The target is a PilZ domain-containing protein from Nitrospirota, and the sequence we have may be just one domain of it. The site takes in the loop at the start of its chain, a neighboring set of strands rich in arginine, and the edge of a helix.

Here is the target: MKLRYCTRVDTRLPVVFAGESFVGEGTVLNLSVPGCAITSKKAVRSGSYLELKVLFPDQTPPLSVGLARVRWCQGRYFGVEFIRMPGTDQVRLGRLIRNPVVEKPGVSRAIQ

And here is our starting design, an 81-residue minibinder: MTFLEELLDFLDEKNYEVEVAEQPGGSPYIITKEEEGKLYQYKFFVYKDGTIDLYDKDGNEIIESKDQQKVLDKIKENINQ

Here is the predicted structure of the unmutated complex.
Amino acid sequence: MKLRYCTRVDTRLPVVFAGESFVGEGTVLNLSVPGCAITSKKAVRSGSYLELKVLFPDQTPPLSVGLARVRWCQGRYFGVEFIRMPGTDQVRLGRLIRNPVVEKPGVSRAIQ
Amino acid sequence: MTFLEELLDFLDEKNYEVEVAEQPGGSPYIITKEEEGKLYQYKFFVYKDGTIDLYDKDGNEIIESKDQQKVLDKIKENINQ
């Protein structure tokens, strides 16, 4: 067994992101260990680098991604690969993916 | 014969674990080994056109190339160091 497939979790979490000369905000639509898909009014280019923070409700600390790269764009959607992330955030991401608390309609409490 | 097949055989020999998540623009891979308290890790992304972009643990780009054999050689060089 040489290859493991990462789980992808559907979600709706706010995200803020920044490039060298711009700031944007959007919504994370799915999340996995190597990356996420985002919808935003802010246009980004495939191949560009971003810093981003994924926000959680209930005072849960944001997931900080110090470097991500845009790997595809389609309309108002784009996907990023997480390139650099603090070790503690990497652990938290893995736990979140393994034990997802999928946001239900009308529920505001978030993943712990 | 393929990049992935040859890479996976090499990584298994070197005791690396491999994870992947497919997405619309291609596939990100994470390869990891933990040994004696040290973390050895590389990340690479395979585009649909076959281009591969490789990073070290700290997020430094090692190589981005359509020549998959070059990327494979680079991975082997880095791991065999």

Every structure and binding change you will meet is computed, coming from a model's judgment of each variant's interface rather than from measurement.

The binder's first strand pairs, backbone to backbone, with target R4 and C6. Its third and fourth strands face target R69, R71, E81 and I83. In each round, we change a residue of the best design so far and compare the two.

## Round 1: position 53

D53→Y seems, in the prediction, to diminish affinity sharply. Binder D53, on the fourth strand, forms salt bridges with target R69 and R71 and rests against R71. With tyrosine there, the model cannot place the binder reliably. We have swapped a compact negative charge for a bulky neutral ring, and either the lost charge or the added size could be responsible.

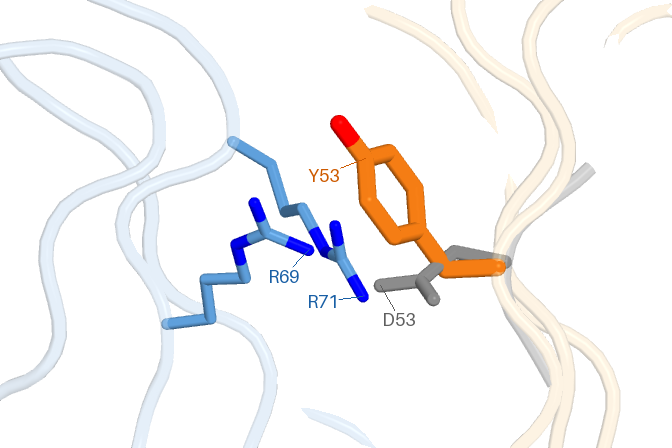
D53→Y, overlaid on the earlier pose near target R69 and R71, with the old side chain gray, the new one orange and target residues blue. In every panel, a dashed line is a polar contact in that particular model; the text counts only contacts that most of the models share.

## Round 2: position 19

Carrying E19→F, the modelled complex appears more stable than that of the starting design. On the binder's first strand, glutamate touches target C6, while phenylalanine lies against R4 as well. A flat ring can cover the long stem of an arginine, which may be the advantage. Farther off, binder L39 meets target G87 and binder Y40 engages target Q90, though binder P24 leaves target W72. We carry F19 forward.

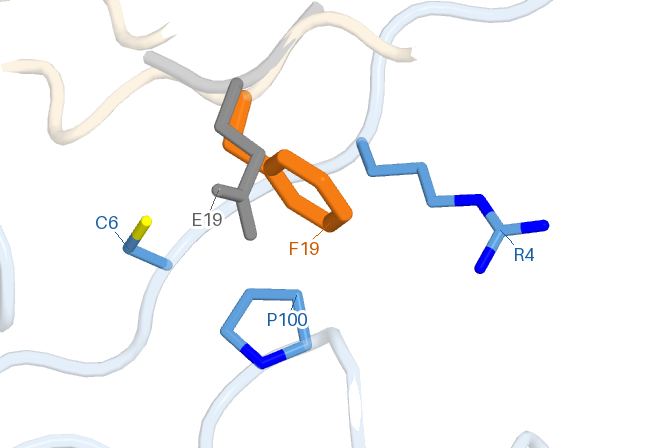
E19→F beside target R4, C6 and P100.

## Round 3: position 45

For F45→L, the computed verdict on binding is strongly unfavorable. Binder F45 sits on the third strand, pressed against target R71 and E81. Leucine is also hydrophobic, yet it yields no dependable binding arrangement. I would infer that this spot needs the breadth of an aromatic ring, which a smaller, branched side chain cannot supply.

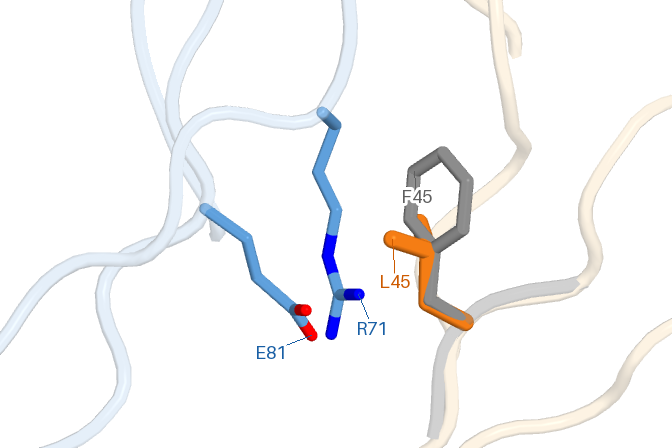
F45→L, overlaid on the earlier pose near target R71 and E81.

## Round 4: position 17

E17→I leaves the binder's predicted hold on the target far looser. In the best design so far, binder E17 makes a salt bridge from the first strand to target R4. Isoleucine suits a strand but offers an arginine no charge, and the complex becomes uncertain. That bridge may help keep the paired backbones aligned.

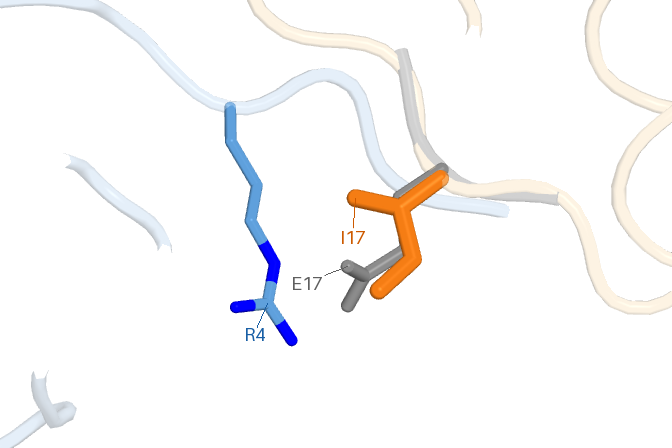
E17→I, overlaid on the earlier pose near target R4.

## Round 5: position 64

Expected affinity after E64→Q stands well below that of the best design so far. Binder E64, on the fifth strand, forms a salt bridge with target R69. Glutamine has nearly the same shape without the charge, and it finds no lasting contact with the target. Binder E61 loses its own bridge to R69 too, which suggests that these acids support one another around the arginine.

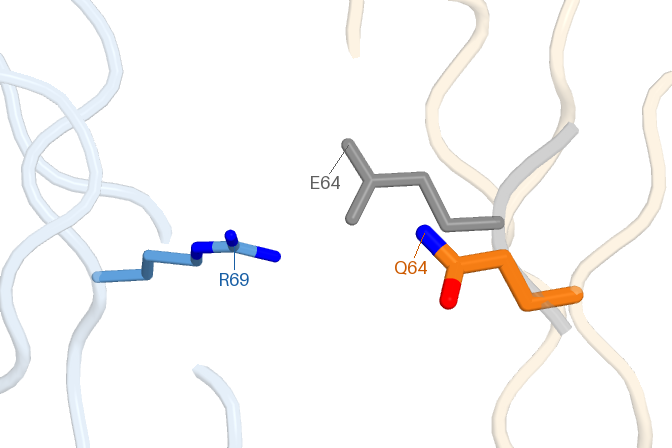
E64→Q beside target R69.

## Round 6: position 4

Carrying L4→W, the binder is severely impaired in predicted binding. Binder L4 belongs to the first helix and only grazes target L3. You might expect a larger side chain to close the gap, but with tryptophan the model finds no convincing complex. So faint a contact explains little. Perhaps the ring crowds the target or disturbs the binder's own packing.

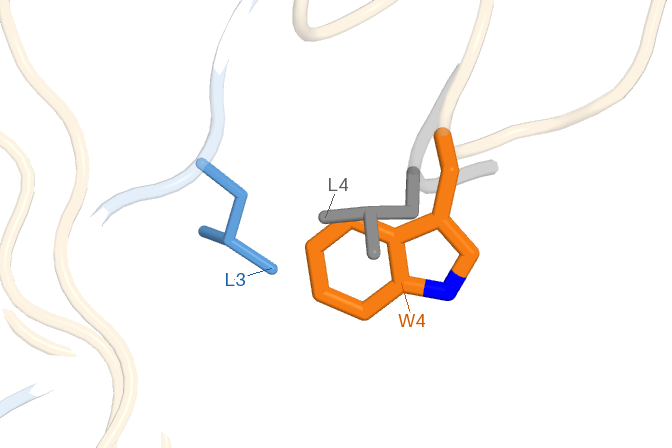
L4→W, overlaid on the earlier pose near target L3.

## Round 7: position 17

E17→D seems to cut computed affinity steeply. Notice that aspartate keeps the salt bridge to target R4. The losses are elsewhere: binder L39 comes away from target G87, and binder Y40 loses its backbone hydrogen bond to target Q90. Aspartate is one carbon shorter, so reaching R4 may shift the whole binder. Charge alone is evidently not enough.

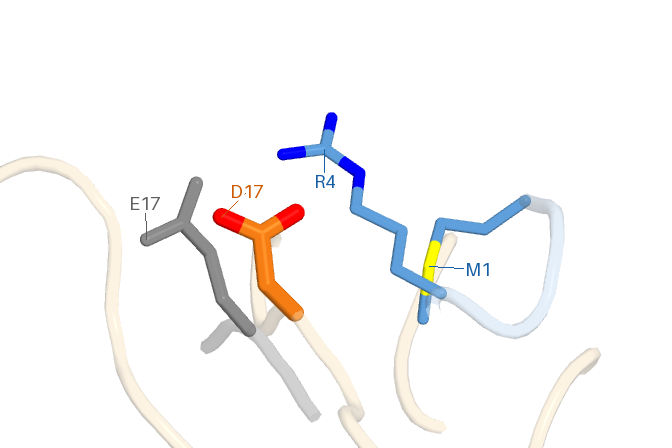
E17→D beside target M1 and R4.

## Round 8: position 45

With F45→D, the predicted complex appears much less stable than that of the best design so far. The binder's ring no longer covers target R71 and E81, and no trustworthy arrangement emerges. An acid could in principle pair with R71, but it would also sit near the negative E81. Since leucine fares badly too, the missing ring is the simplest shared explanation.

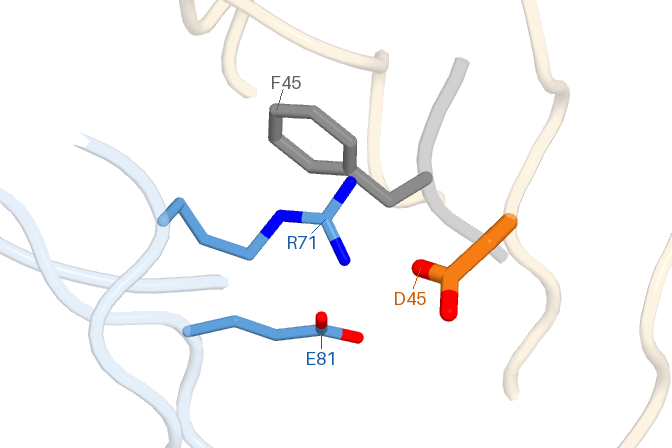
F45→D beside target R71 and E81.

## Round 9: position 19

Looking at F19→L, the modelled verdict is unfavorable. Leucine touches target R4 and C6, just as phenylalanine does, so the identity of the partners does not explain the drop. The difference may lie in how much surface is covered. Phenylalanine now comes out ahead of both glutamate and leucine, which fits a preference for a broad, flat side chain.

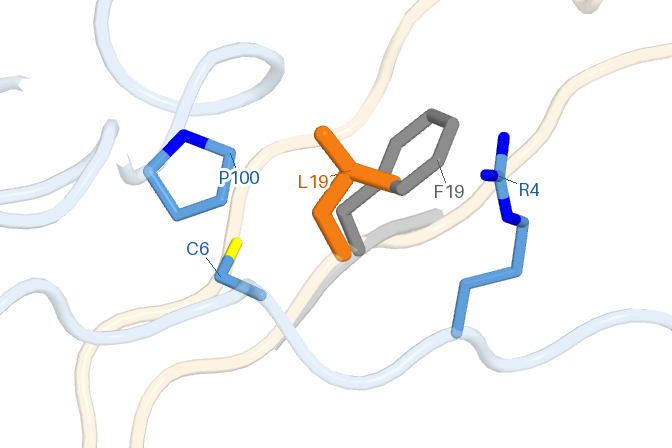
F19→L beside target R4, C6 and P100.

## Round 10: position 40

Y40→Q makes the binder's computed grip on the target tighter. This binder loop residue rests against target Q90 and forms a backbone hydrogen bond to it, both before and after the change. The contacts therefore give no clear reason for the gain. A slimmer, flexible polar side chain may simply settle more easily beside the target's helix. We keep Q40, along with F19.

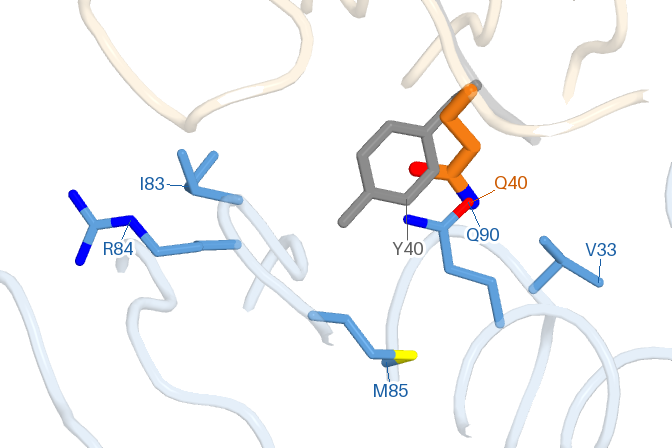
Y40→Q among target V33, I83, R84, M85 and Q90.

## Round 11: position 53

Predicted affinity after D53→S stands far below that of the best design so far. Serine still reaches target R69 and R71, but through hydrogen bonds in place of salt bridges. Binder I30 also loses target V33, binder L39 loses G87, and binder Q40 gives up its backbone bond to Q90. A small neutral residue and a large one have both done poorly here, which points to aspartate's charge.

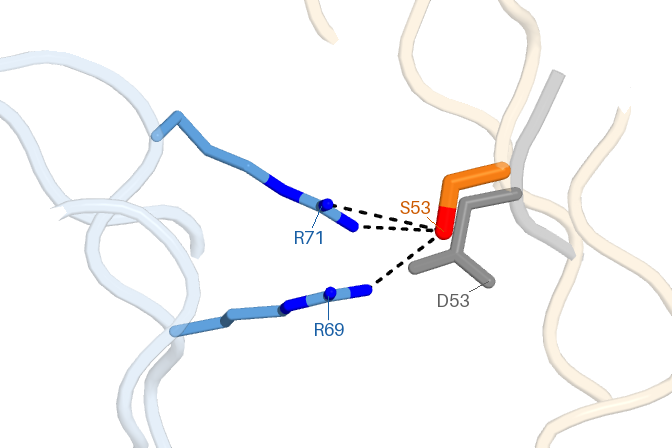
D53→S beside target R69 and R71.

## Round 12: position 21

Carrying A21→L, the binder is improved in predicted binding over the best design so far. On the first strand, alanine touches target P34 and makes a backbone hydrogen bond to target R8. Leucine trades those for packing against target C6 and R8, while binder F19 lets go of C6. Its longer nonpolar side chain plausibly fills the space along the target's opening loop better. L21 joins F19 and Q40.

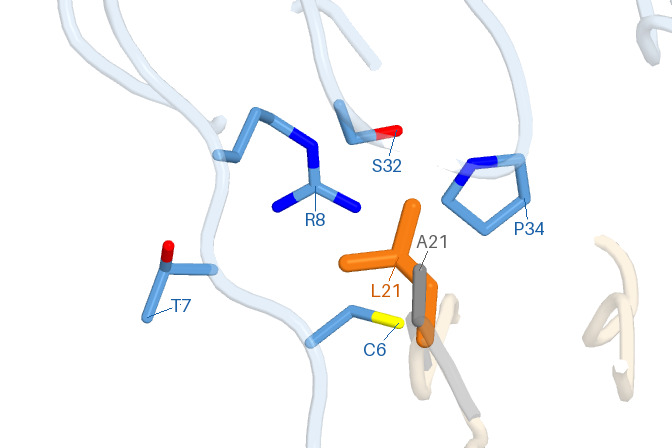
A21→L among target C6, T7, R8, S32 and P34.

## Round 13: position 18

V18→W is predicted to weaken affinity greatly. Binder V18 nestles against target M1 and L3, while its backbone hydrogen-bonds to the backbone of target R4. With tryptophan, the model has no firm answer for where the binder sits. A ring this large may push apart backbones that need to lie close together.

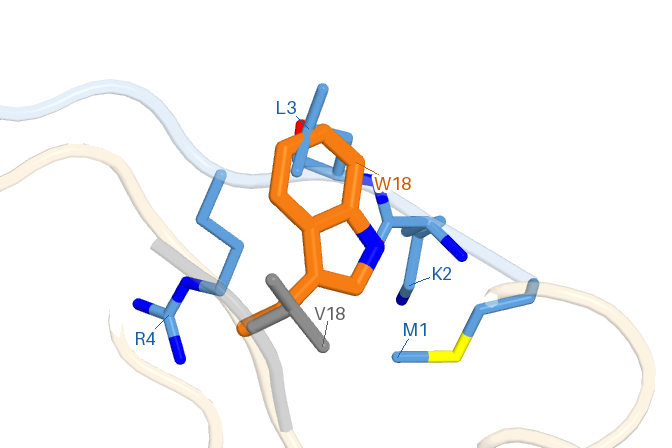
V18→W, overlaid on the earlier pose near target M1, K2, L3 and R4.

## Round 14: position 21

With L21→V, the computed complex looks much less stable than that of the best design so far. Valine keeps target C6 and R8 and adds P34. Binder F19 regains C6, and binder E22 makes a backbone hydrogen bond to R8. But binder I30 loses target V33, and binder L39 loses target G87 and Q90. Shorter than leucine, as alanine is, valine may seat the binder differently, gaining nearby contacts at the expense of distant ones.

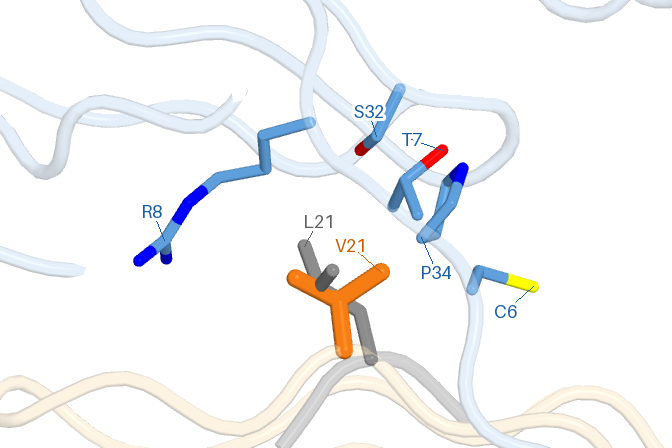
L21→V among target C6, T7, R8, S32 and P34.

## Round 15: position 18

For V18→E, the predicted verdict is heavily unfavorable. The binder's valine gives target M1 and L3 a nonpolar partner, right beside the backbone pairing with R4. Glutamate brings a charge into that greasy patch, and no reliable complex results. The cost of taking that charge out of water is a likely reason.

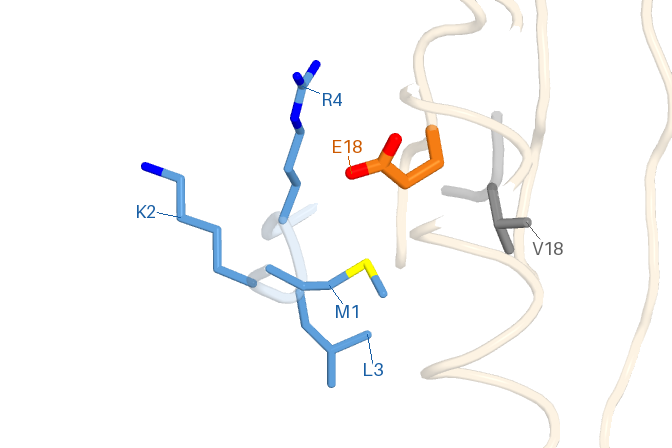
V18→E beside target M1, K2, L3 and R4.

## Round 16: position 17

E17→N leaves the modelled hold on the target much looser. Asparagine can make hydrogen bonds, but it cannot replace the binder's salt bridge to target R4, and the binder's placement becomes doubtful. Put this beside isoleucine and aspartate, and the position appears to need both the charge and the reach of glutamate.

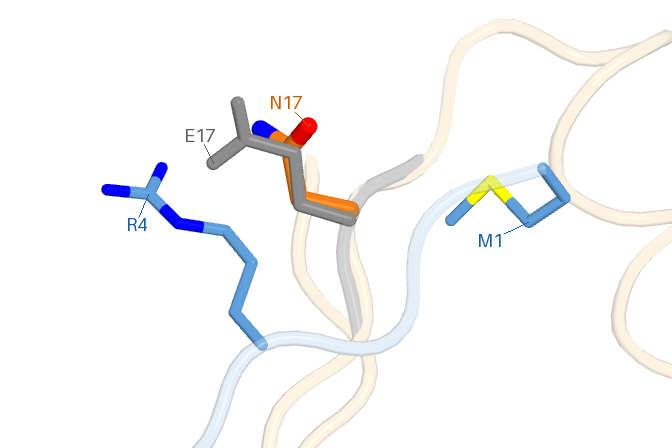
E17→N, overlaid on the earlier pose near target M1 and R4.

## Round 17: position 18

After V18→N, expected affinity falls far below that of the best design so far. Asparagine is close to valine in size, yet again the model settles on no credible complex, so bulk cannot be the whole story. Valine is compact, nonpolar and comfortable in a strand. That combination seems to suit target M1 and L3 and the pairing with R4, and each replacement lacks part of it.

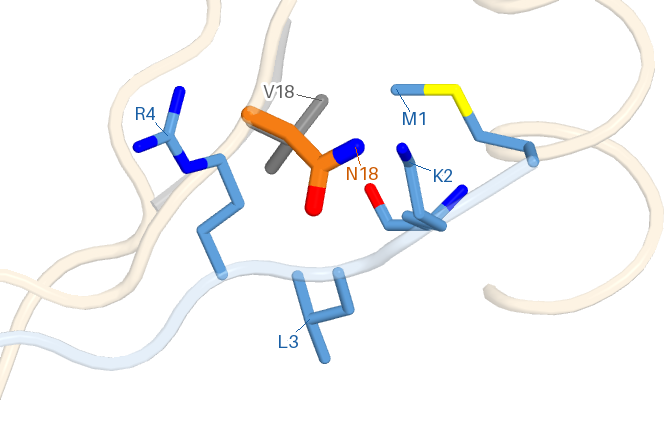
V18→N, overlaid on the earlier pose near target M1, K2, L3 and R4.

## Round 18: position 58

Carrying D58→E, the binder is essentially unchanged in predicted binding. This binder loop residue keeps its backbone hydrogen bond to target R84, and binder G59 and N60 now bond to R84 as well. Meanwhile, binder L8 loses target M1, and binder L39 loses target G87 and Q90. The gains and losses may roughly cancel. With no clear advantage, we stay with D58.

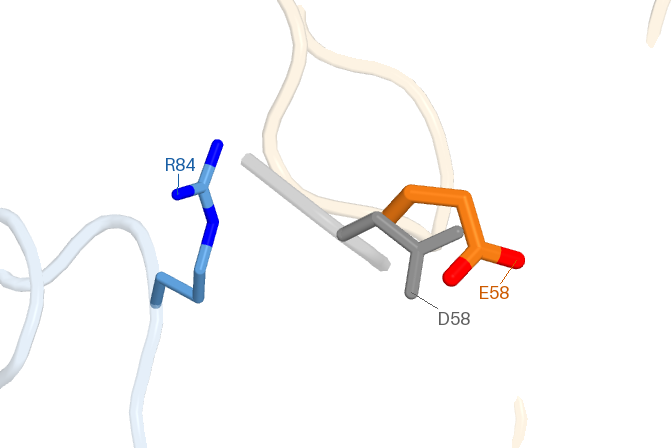
D58→E beside target R84.

## Round 19: position 24

P24→G seems to reduce modelled affinity drastically. In the best design so far, binder P24 sits in the loop after the first strand and touches target Q112. With glycine, the binder's position on the target is unresolved. Proline stiffens a backbone and glycine frees it, so a floppier loop may matter as much as the missing side chain.

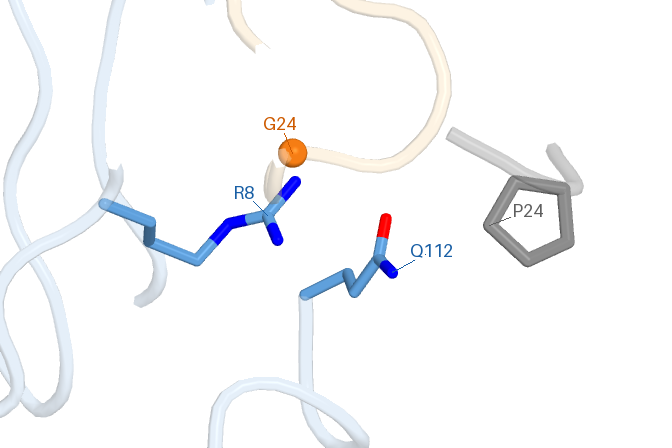
P24→G, overlaid on the earlier pose near target R8 and Q112.

## What this target wants

The best design overall carries E19→F + A21→L + Y40→Q. Its predicted binding is far better than that of the start, and the model is confident about its interface.

Here is its sequence: MTFLEELLDFLDEKNYEVFVLEQPGGSPYIITKEEEGKLQQYKFFVYKDGTIDLYDKDGNEIIESKDQQKVLDKIKENINQ

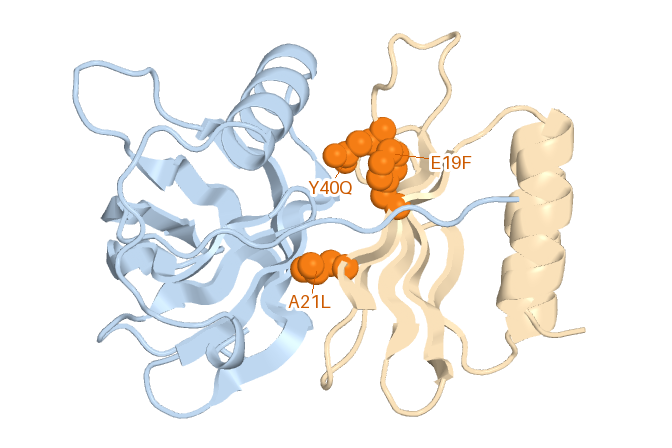
The whole final complex, with the target pale blue, the binder pale orange and the side chains that differ from the start as orange spheres.

Along the target's opening loop, the predictions favor a binder strand that pairs with the backbone of R4 and C6 through V18 and V20. That strand does best with a long acid at 17 for target R4, a compact nonpolar residue at 18 for M1 and L3, an aromatic ring at 19 over R4, and leucine at 21 against C6 and R8.

Across the target's strands, they favor aspartate at binder position 53 and glutamate at 64, which join binder E61 around target R69 and R71, and a ring at 45 over target R71 and E81. Binder K43, Y47 and Y55 add hydrogen bonds on this face, though we have not varied them. In the binder's loops, proline is preferred to glycine at 24 and glutamine to tyrosine at 40, while either acid serves at 58.

What the predictions warn against is neutralizing the acids at 17, 53 and 64, shortening the side chains at 17 or 21, giving up the rings at 19 or 45, putting polar residues at 18, or placing tryptophan at 4 or 18. And watch the whole interface, because several changes that keep their local contacts still lose the hold on the target's helix at G87 and Q90.